Client: The target is a thioredoxin family protein from Paenibacillus yanchengensis: MSVVVLTESNFYSTIGTGVALVDFWAPWCGPCLIQLDVTEELDTEMGDDVVFGKVNIDEELDFVIELGVNAIPTIIIFKNGQPVDTMSGILSKAVLKQKLDSYL

The starting nanobody, numbered sequentially along its chain: EVQLVESGGGLVQPGGSLRLSCAASGGTLRSFVLGWFRQAPGKEREFVAAISGSAGRTAYADSVKGRFTISADNSKNTAYLQMNSLKPEDTAVYYCAKLGYYGWEDWGQGTLVTVSS

Predicted starting complex, target first:
């Protein structure tokens, strides 16, 4: 039900099945904080169907670079552990909900 | 907008060492992730190393692990790339950049490193 704090150690076990949305952010990134609010709202509305997680890139820099994340805020949607959509910049709740519905 | 200026490039023999600098202005190094990239003639720009100025976490491309060390001196608002055990394949123009909203941005002009006998 709540957005999961993801690190390298729990990432793949958390997003490995079903549909997951992962929000990549940093504390110094103002637009990221706006995107996190959207992610929290989506979790309250869709958290029974979609796993929502967040990664602090400041703390997980090596892992984030390995994932190919090259901008923040970035949203990656996973289906059964595989990335199916990668989006950078601030995305509205409506856009993200529509994309998530399409993968369910 | 951050301005980044690289320096320290030059000609060095295989096995040698160089230290590159990336001086930042218009922004505080503590407030962003800084990366080093390189581009050899005829090749795509590739990632080399990155550092979070606030957390001090680092990342390295596999090709440079154990040979290159990225660091930051926040008092000088400058990042460094210490390059040891240099190989001819390390020959490239080296750029620093800031992680931004749409990719790596605010690229410096580059500094040339040539590793040759």
């Amino acid at each position: 039900m709540s957005v999961v704090v993801l690190t390298e150690s729990n990432f793949y076990s958390t997003i490995g099945t079903g549909v997951a949305l992962v929000d990549f952010w940093a504390p110094w990134c103002g637009p990221c904080l706006i995107q996190l609010d959207v992610t929290e709202e989506l979790d309250t509305e869709m958290g029974d169907d979609v796993v929502f997680g967040k990664v602090n890139i400041d703390e997980e820099l090596d892992f984030v670079i390995e994932l190919g994340v090259n901008a923040i805020p970035t949203i990656i949607i996973f289906k059964n552990g595989q990335p199916v959509d990668t989006m950078s910049g601030i995305l509205s709740k409506a856009v993200l909900k529509q994309k998530l519905d399409s993968y369910l | 907008e951050v301005q980044l200026v690289e320096s320290g490039g030059g000609l060095v023999q295989p096995g040698g060492s160089l230290r590159l600098s990336c001086a930042a202005s218009g922004g505080t190094l503590r407030s962003f992730v800084l990366g080093w990239f390189r581009q050899a003639p005829g090749k795509e720009r590739e990632f080399v190393a990155a550092i979070s100025g606030s957390a001090g976490r680092t990342a390295y491309a596999d090709s440079v692990k154990g040979r290159f060390t990225i660091s930051a001196d926040n008092s000088k608002n400058t990042a460094y790339l210490q390059m040891n055990s240099l190989k001819p394949e390390d020959t490239a123009v080296y750029y620093c950049a800031k992680l931004g909203y749409y990719g790596w941005e605010d690229w410096g002009q580059g500094t040339l490193v040539t590793v040759s006998s």

Consultant: All structures and binding effects here come from computation, not measurement.

Client: In the binder's CDR2, R57 forms a salt bridge with target E59. Is predicted binding enhanced by R57Y?

Consultant: No, greatly diminished. No reliable pose emerges. Tyrosine gives up the charge, and its rigid ring may fit poorly beside this acidic loop.

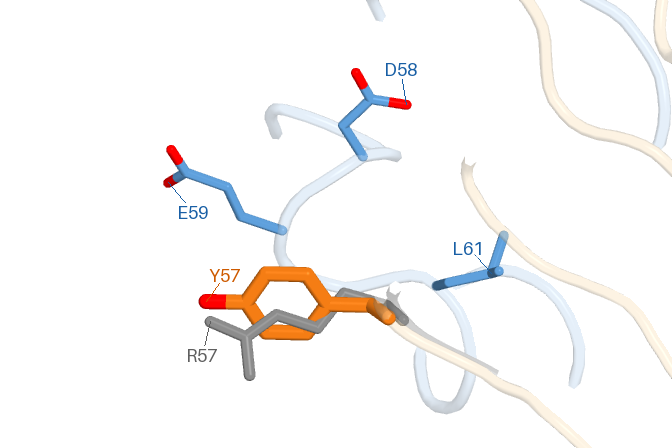
R57Y near target D58, E59 and L61, with the old side chain gray, the new one orange and target residues blue. These views use one predicted model apiece and draw its polar contacts as dashes; some don't hold up in repeat predictions, and the text doesn't count them.

Client: Y101 in CDR3 rests against target P31. Compared with the reference, our best design so far, does Y101D improve modelled binding?

Consultant: No, it declines sharply, and the binder cannot be placed with confidence. This design may depend on the ring's contact with proline, which aspartate cannot reproduce.

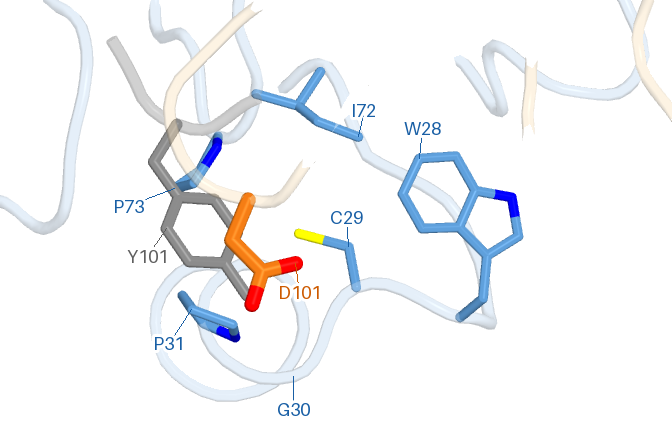
Y101D near target W28, P31 and I72.

Client: A55 in CDR2 touches target D58. Is A55K positive, negative or null for predicted affinity?

Consultant: Negative, most likely. Lysine keeps that contact and adds a salt bridge to target E59, so the contacts don't explain the loss. Confining a long, charged chain may cost more than it returns.

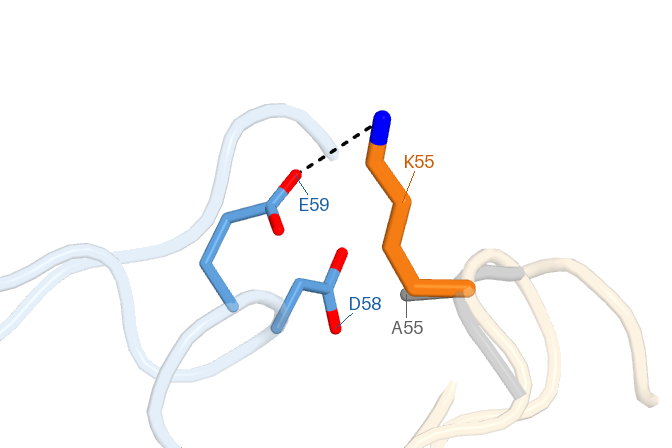
A55K beside target D58 and E59.

Client: S52 in CDR2 sits against target D58 and hydrogen-bonds to it. Should S52N be considered a predicted gain of binding?

Consultant: No, it loses heavily, leaving no dependable pose. Asparagine can also hydrogen-bond, but is probably too large for serine's place.

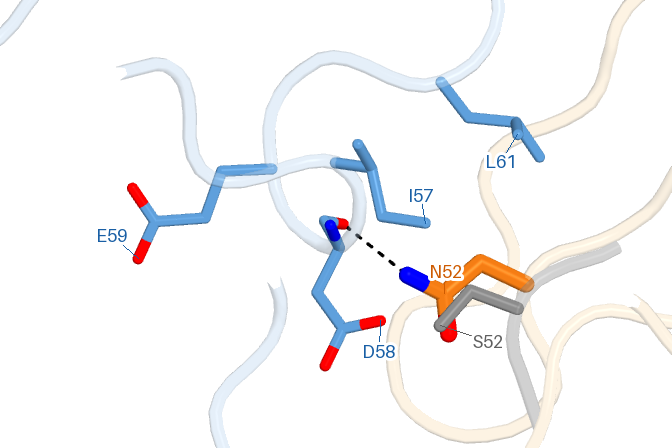
S52N near target I57, D58 and L61.

Client: The binder's S54 also hydrogen-bonds to target D58. Could S54N give a tighter hold in the model?

Consultant: No, the hold stays similar. Asparagine keeps the bond and reaches target W28, while binder S52 shifts its bond to the backbone of D58. These rearrangements seem to balance out.

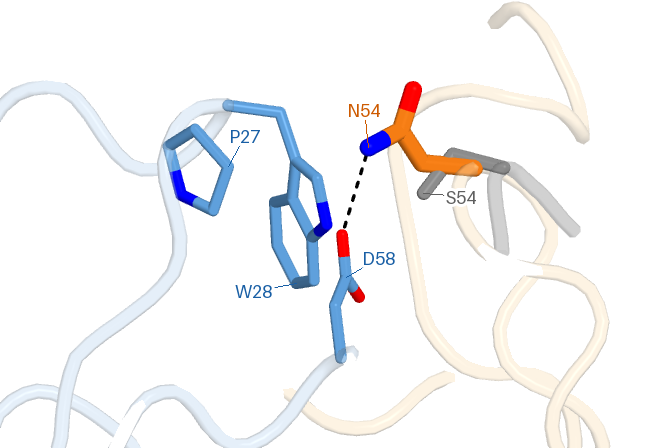
S54N beside target W28 and D58.

Client: Is S54Y, replacing that same serine, predicted to be better, worse or the same?

Consultant: The same. Binder residues 54 and 55 now bond to target D58 through their backbones, S52 again bonds to its backbone, and binder V33 meets target W28. The serine hydroxyl appears replaceable.

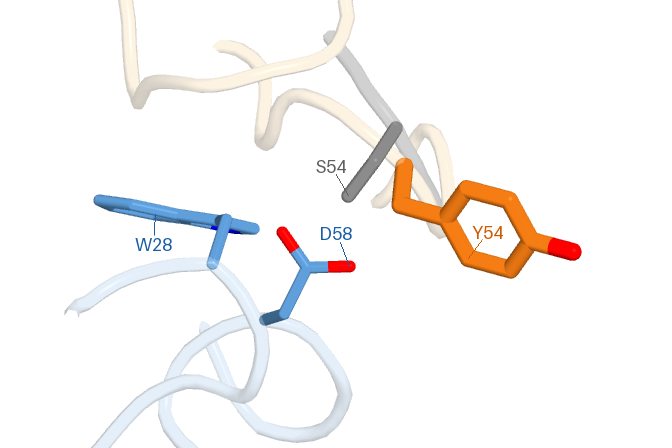
S54Y beside target W28 and D58.

Client: Back at binder A55, which contacts target D58, does A55V enhance computed binding?

Consultant: Yes, it does. Valine still lies against D58, and binder R57 gains a hydrogen bond to the backbone of target E59. A compact, uncharged side chain may settle the loop more snugly. This becomes the reference.

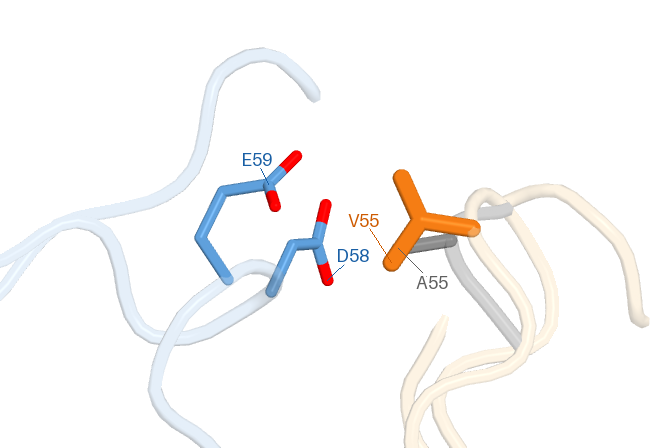
A55V beside target D58 and E59.

Client: With V55 in place, does S54V improve predicted binding? That serine hydrogen-bonds to target D58.

Consultant: No, binding declines steeply. Valine touches target W28 and D58, but the backbone hydrogen bond between binder G100 and target I72 disappears. Since tyrosine is tolerated, size is an unlikely cause. Branching next to the backbone may shift the binder's seating.

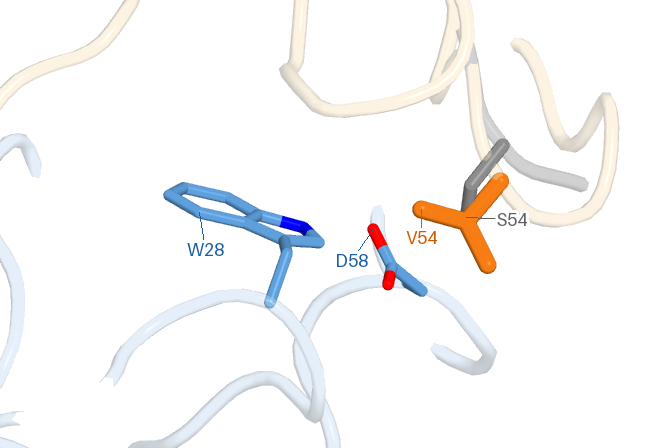
S54V beside target W28 and D58.

Client: The binder's V55 leans on target D58. How does V55E rate for expected affinity?

Consultant: Strongly negative, most likely. Glutamate contacts target D58 and E59, bringing like charges together, and binder R57 loses its salt bridge. Repulsion is the probable cause.

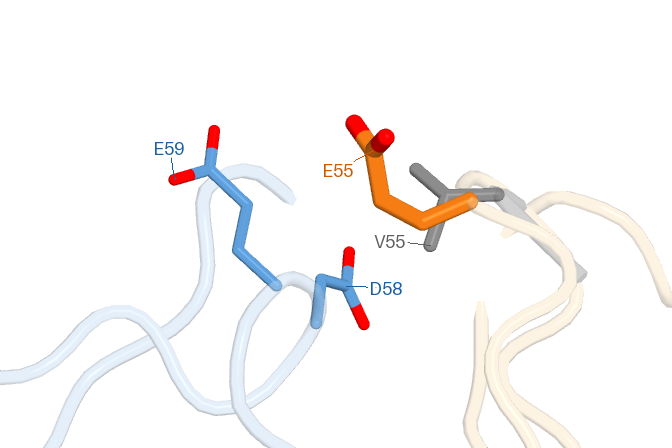
V55E beside target D58 and E59.

Client: A50 in CDR2 only grazes target L61. Does A50V count as a modelled gain of binding?

Consultant: No, it is a large loss, with no trustworthy pose. Valine suits leucine chemically, but there may be no room for it against this helix.

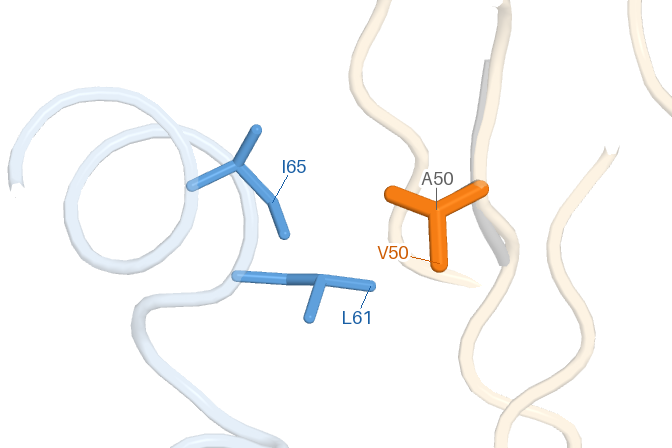
A50V near target L61 and I65.

Client: Binder R57 now has both a salt bridge to target E59 and a hydrogen bond to its backbone. Could R57N tighten the predicted hold?

Consultant: Yes, it tightens. Asparagine trades those contacts for a hydrogen bond to the backbone of target D58. The charge is therefore dispensable here, and a short polar side chain may fit where tyrosine's ring does not. The reference now carries V55 and N57.

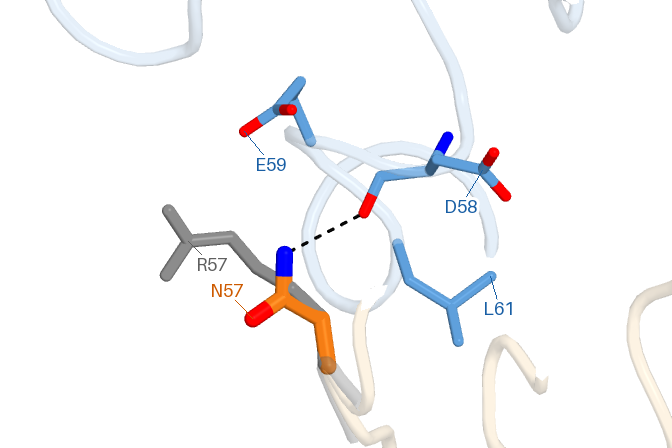
R57N near target D58, E59 and L61.

Client: L99 in CDR3 contacts target N70 and A71. Is L99M better, worse or the same in the model?

Consultant: Better. Methionine keeps both and extends to target I72, while binder W104 comes against target N70. A flexible, unbranched chain probably follows this loop more closely. M99 joins the reference.

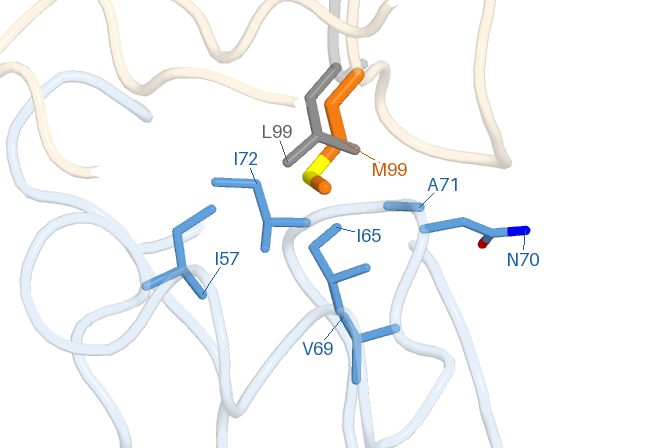
L99M beside target N70, A71 and I72.

Client: Binder S54 now only brushes target W28 and D58. Is predicted binding enhanced by S54A?

Consultant: No, essentially unaltered. Alanine makes the same faint contacts, again suggesting that the hydroxyl contributes little.

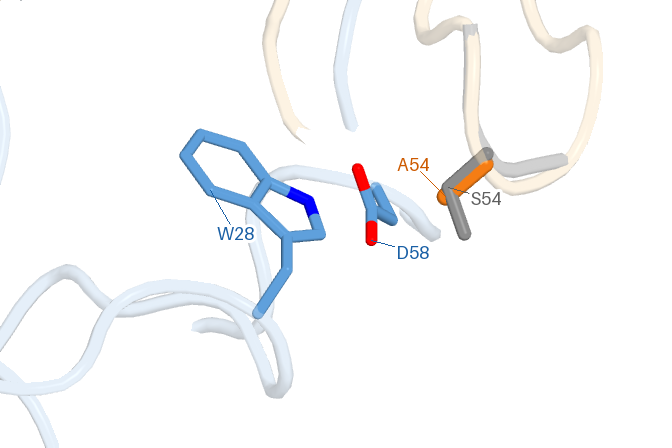
S54A near target W28 and D58.

Client: Binder M99 lies along target N70, A71 and I72. Does M99W improve on the reference's computed binding?

Consultant: No, it falls far below. Tryptophan reaches target I57, L61, V64, I65 and V69 and bonds to the backbone of N70, while binder S54 regains its bond to D58. But the G100 bond to target I72 goes, as do the contacts of binder F32 with target W28 and binder Y102 with target S88. The ring seems to lever CDR3 out of position.

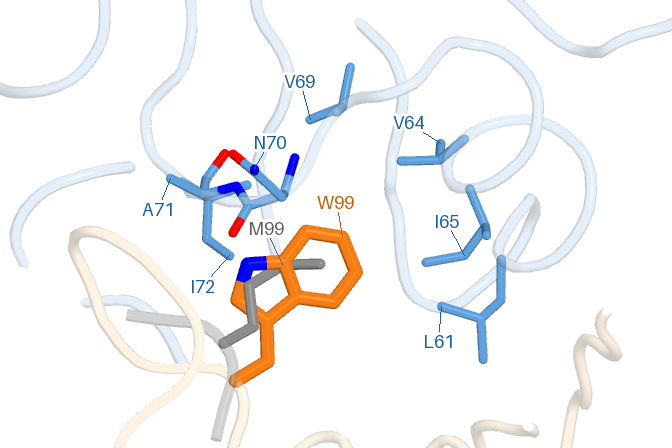
M99W among target L61, I65, V69 and N70.

Client: S31 in CDR1 skims target W28. Is S31D positive, negative or null for predicted affinity?

Consultant: Null, most likely. Aspartate stays just as peripheral, probably leaving its charge in water.

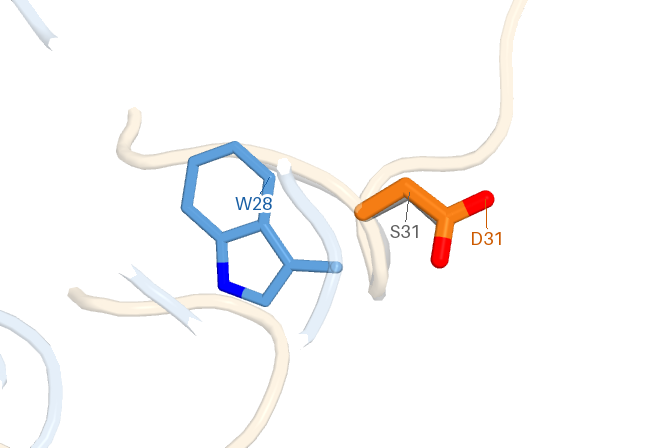
S31D near target W28.

Client: Binder Y101 still rests on target P31. On the present reference, is Y101D a predicted gain of binding?

Consultant: No, binding is neutral, unlike the large loss earlier. Aspartate gives up P31 and lightly touches target A71, I72, P73, S88 and G89. Perhaps V55, N57 and M99 together anchor the binder well enough to spare the ring.

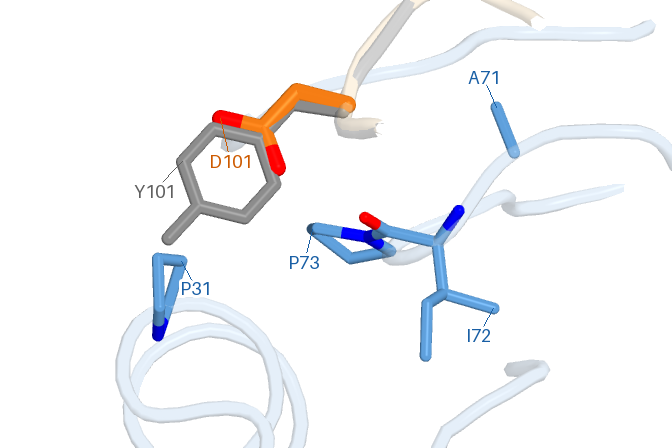
Y101D near target P31, A71, I72 and P73.

Client: G103 in CDR3 has only glancing contact with target N70 and A71. Could G103N give a tighter modelled hold?

Consultant: No, the hold stays similar, and asparagine's contact is equally slight. Binder Y101 gains a backbone hydrogen bond with target G89, and binder W104 bonds to target N70, without evident benefit.

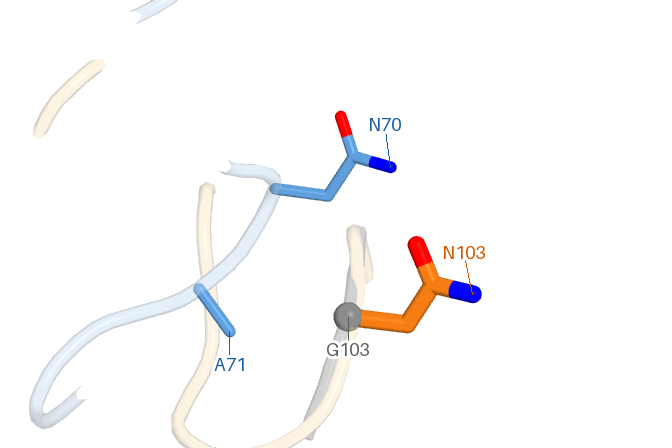
G103N near target N70 and A71.

Client: Binder G100 pairs backbone to backbone with target I72. Is G100R expected to be better, worse or the same?

Consultant: Much worse. That bond survives, but binder Y102 leaves target S88 and G89, and binder W104 leaves target N70. CDR3 may need glycine's smallness or flexibility to lie flat.

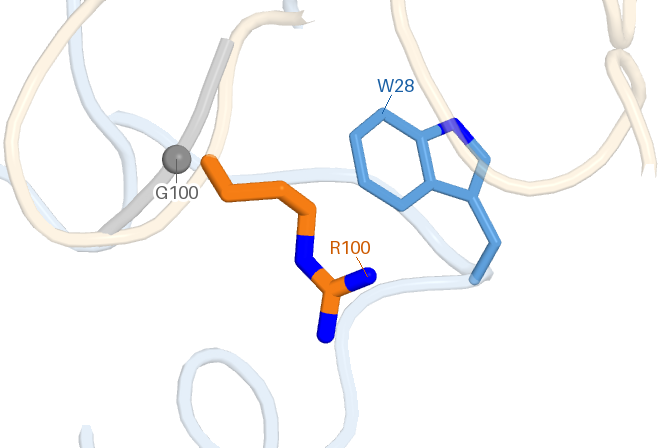
G100R near target W28.

Client: Returning to binder G103, at the fringe of target N70 and A71, does G103Y enhance predicted binding?

Consultant: No, it is essentially unchanged. Tyrosine settles against N70, which also gains a hydrogen bond from binder W104. This position seems to have room to spare but little to offer.

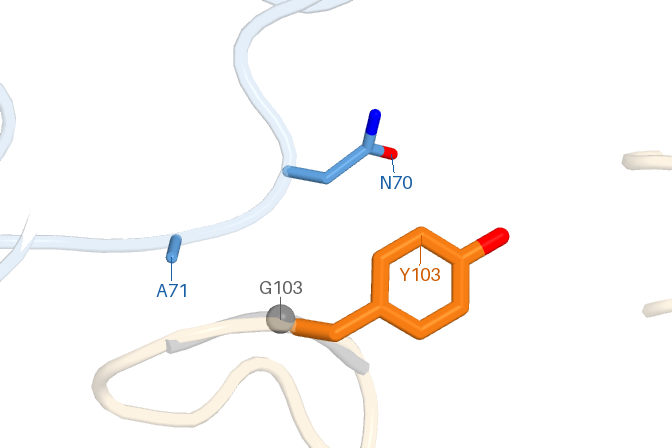
G103Y beside target N70 and A71.

Client: Which design comes out best overall?

Consultant: The one carrying A55V, R57N and L99M, with a confidently modelled interface and predicted binding far above the start: EVQLVESGGGLVQPGGSLRLSCAASGGTLRSFVLGWFRQAPGKEREFVAAISGSVGNTAYADSVKGRFTISADNSKNTAYLQMNSLKPEDTAVYYCAKMGYYGWEDWGQGTLVTVSS

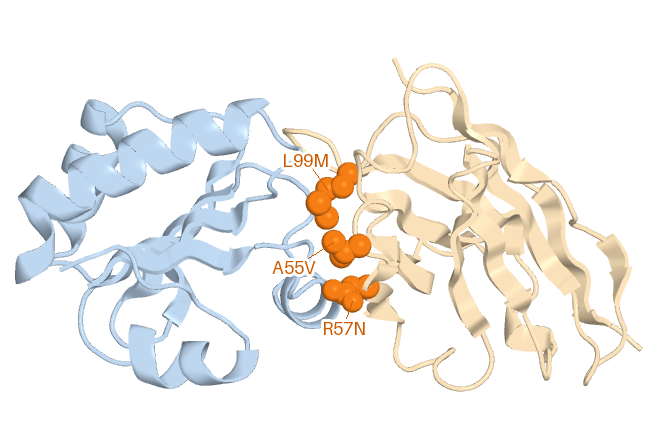
The final complex, with the target pale blue, the binder pale orange and the changed side chains as orange spheres.

Client: What does this target want from a binder?

Consultant: The predictions favor close fit over added charge or bulk. At the target's acidic D58 and E59 loop, they favor small, uncharged binder residues: serine at 52 and asparagine at 57 for hydrogen bonds, and valine at 55. Against the helix bearing target L61 and I65, the binder uses V33, A59 and framework F47, and position 50 does best kept small.

Along target N70 to I72, they favor flexible, hydrophobic M99 next to G100, whose backbone bonds to I72. Around these, binder F32, Y101, Y102 and W104 cover target W28, P31, S88 and N70 respectively, although Y101 matters less in the improved design. Binder positions 31 and 103 tolerate the changes tried, as does 54 apart from valine.

The predictions disfavor either charge at binder 55, rings at 57 and 99, and larger side chains at 50, 52 and 100. Extra contacts at one position seem not to help when they unseat the rest of CDR3.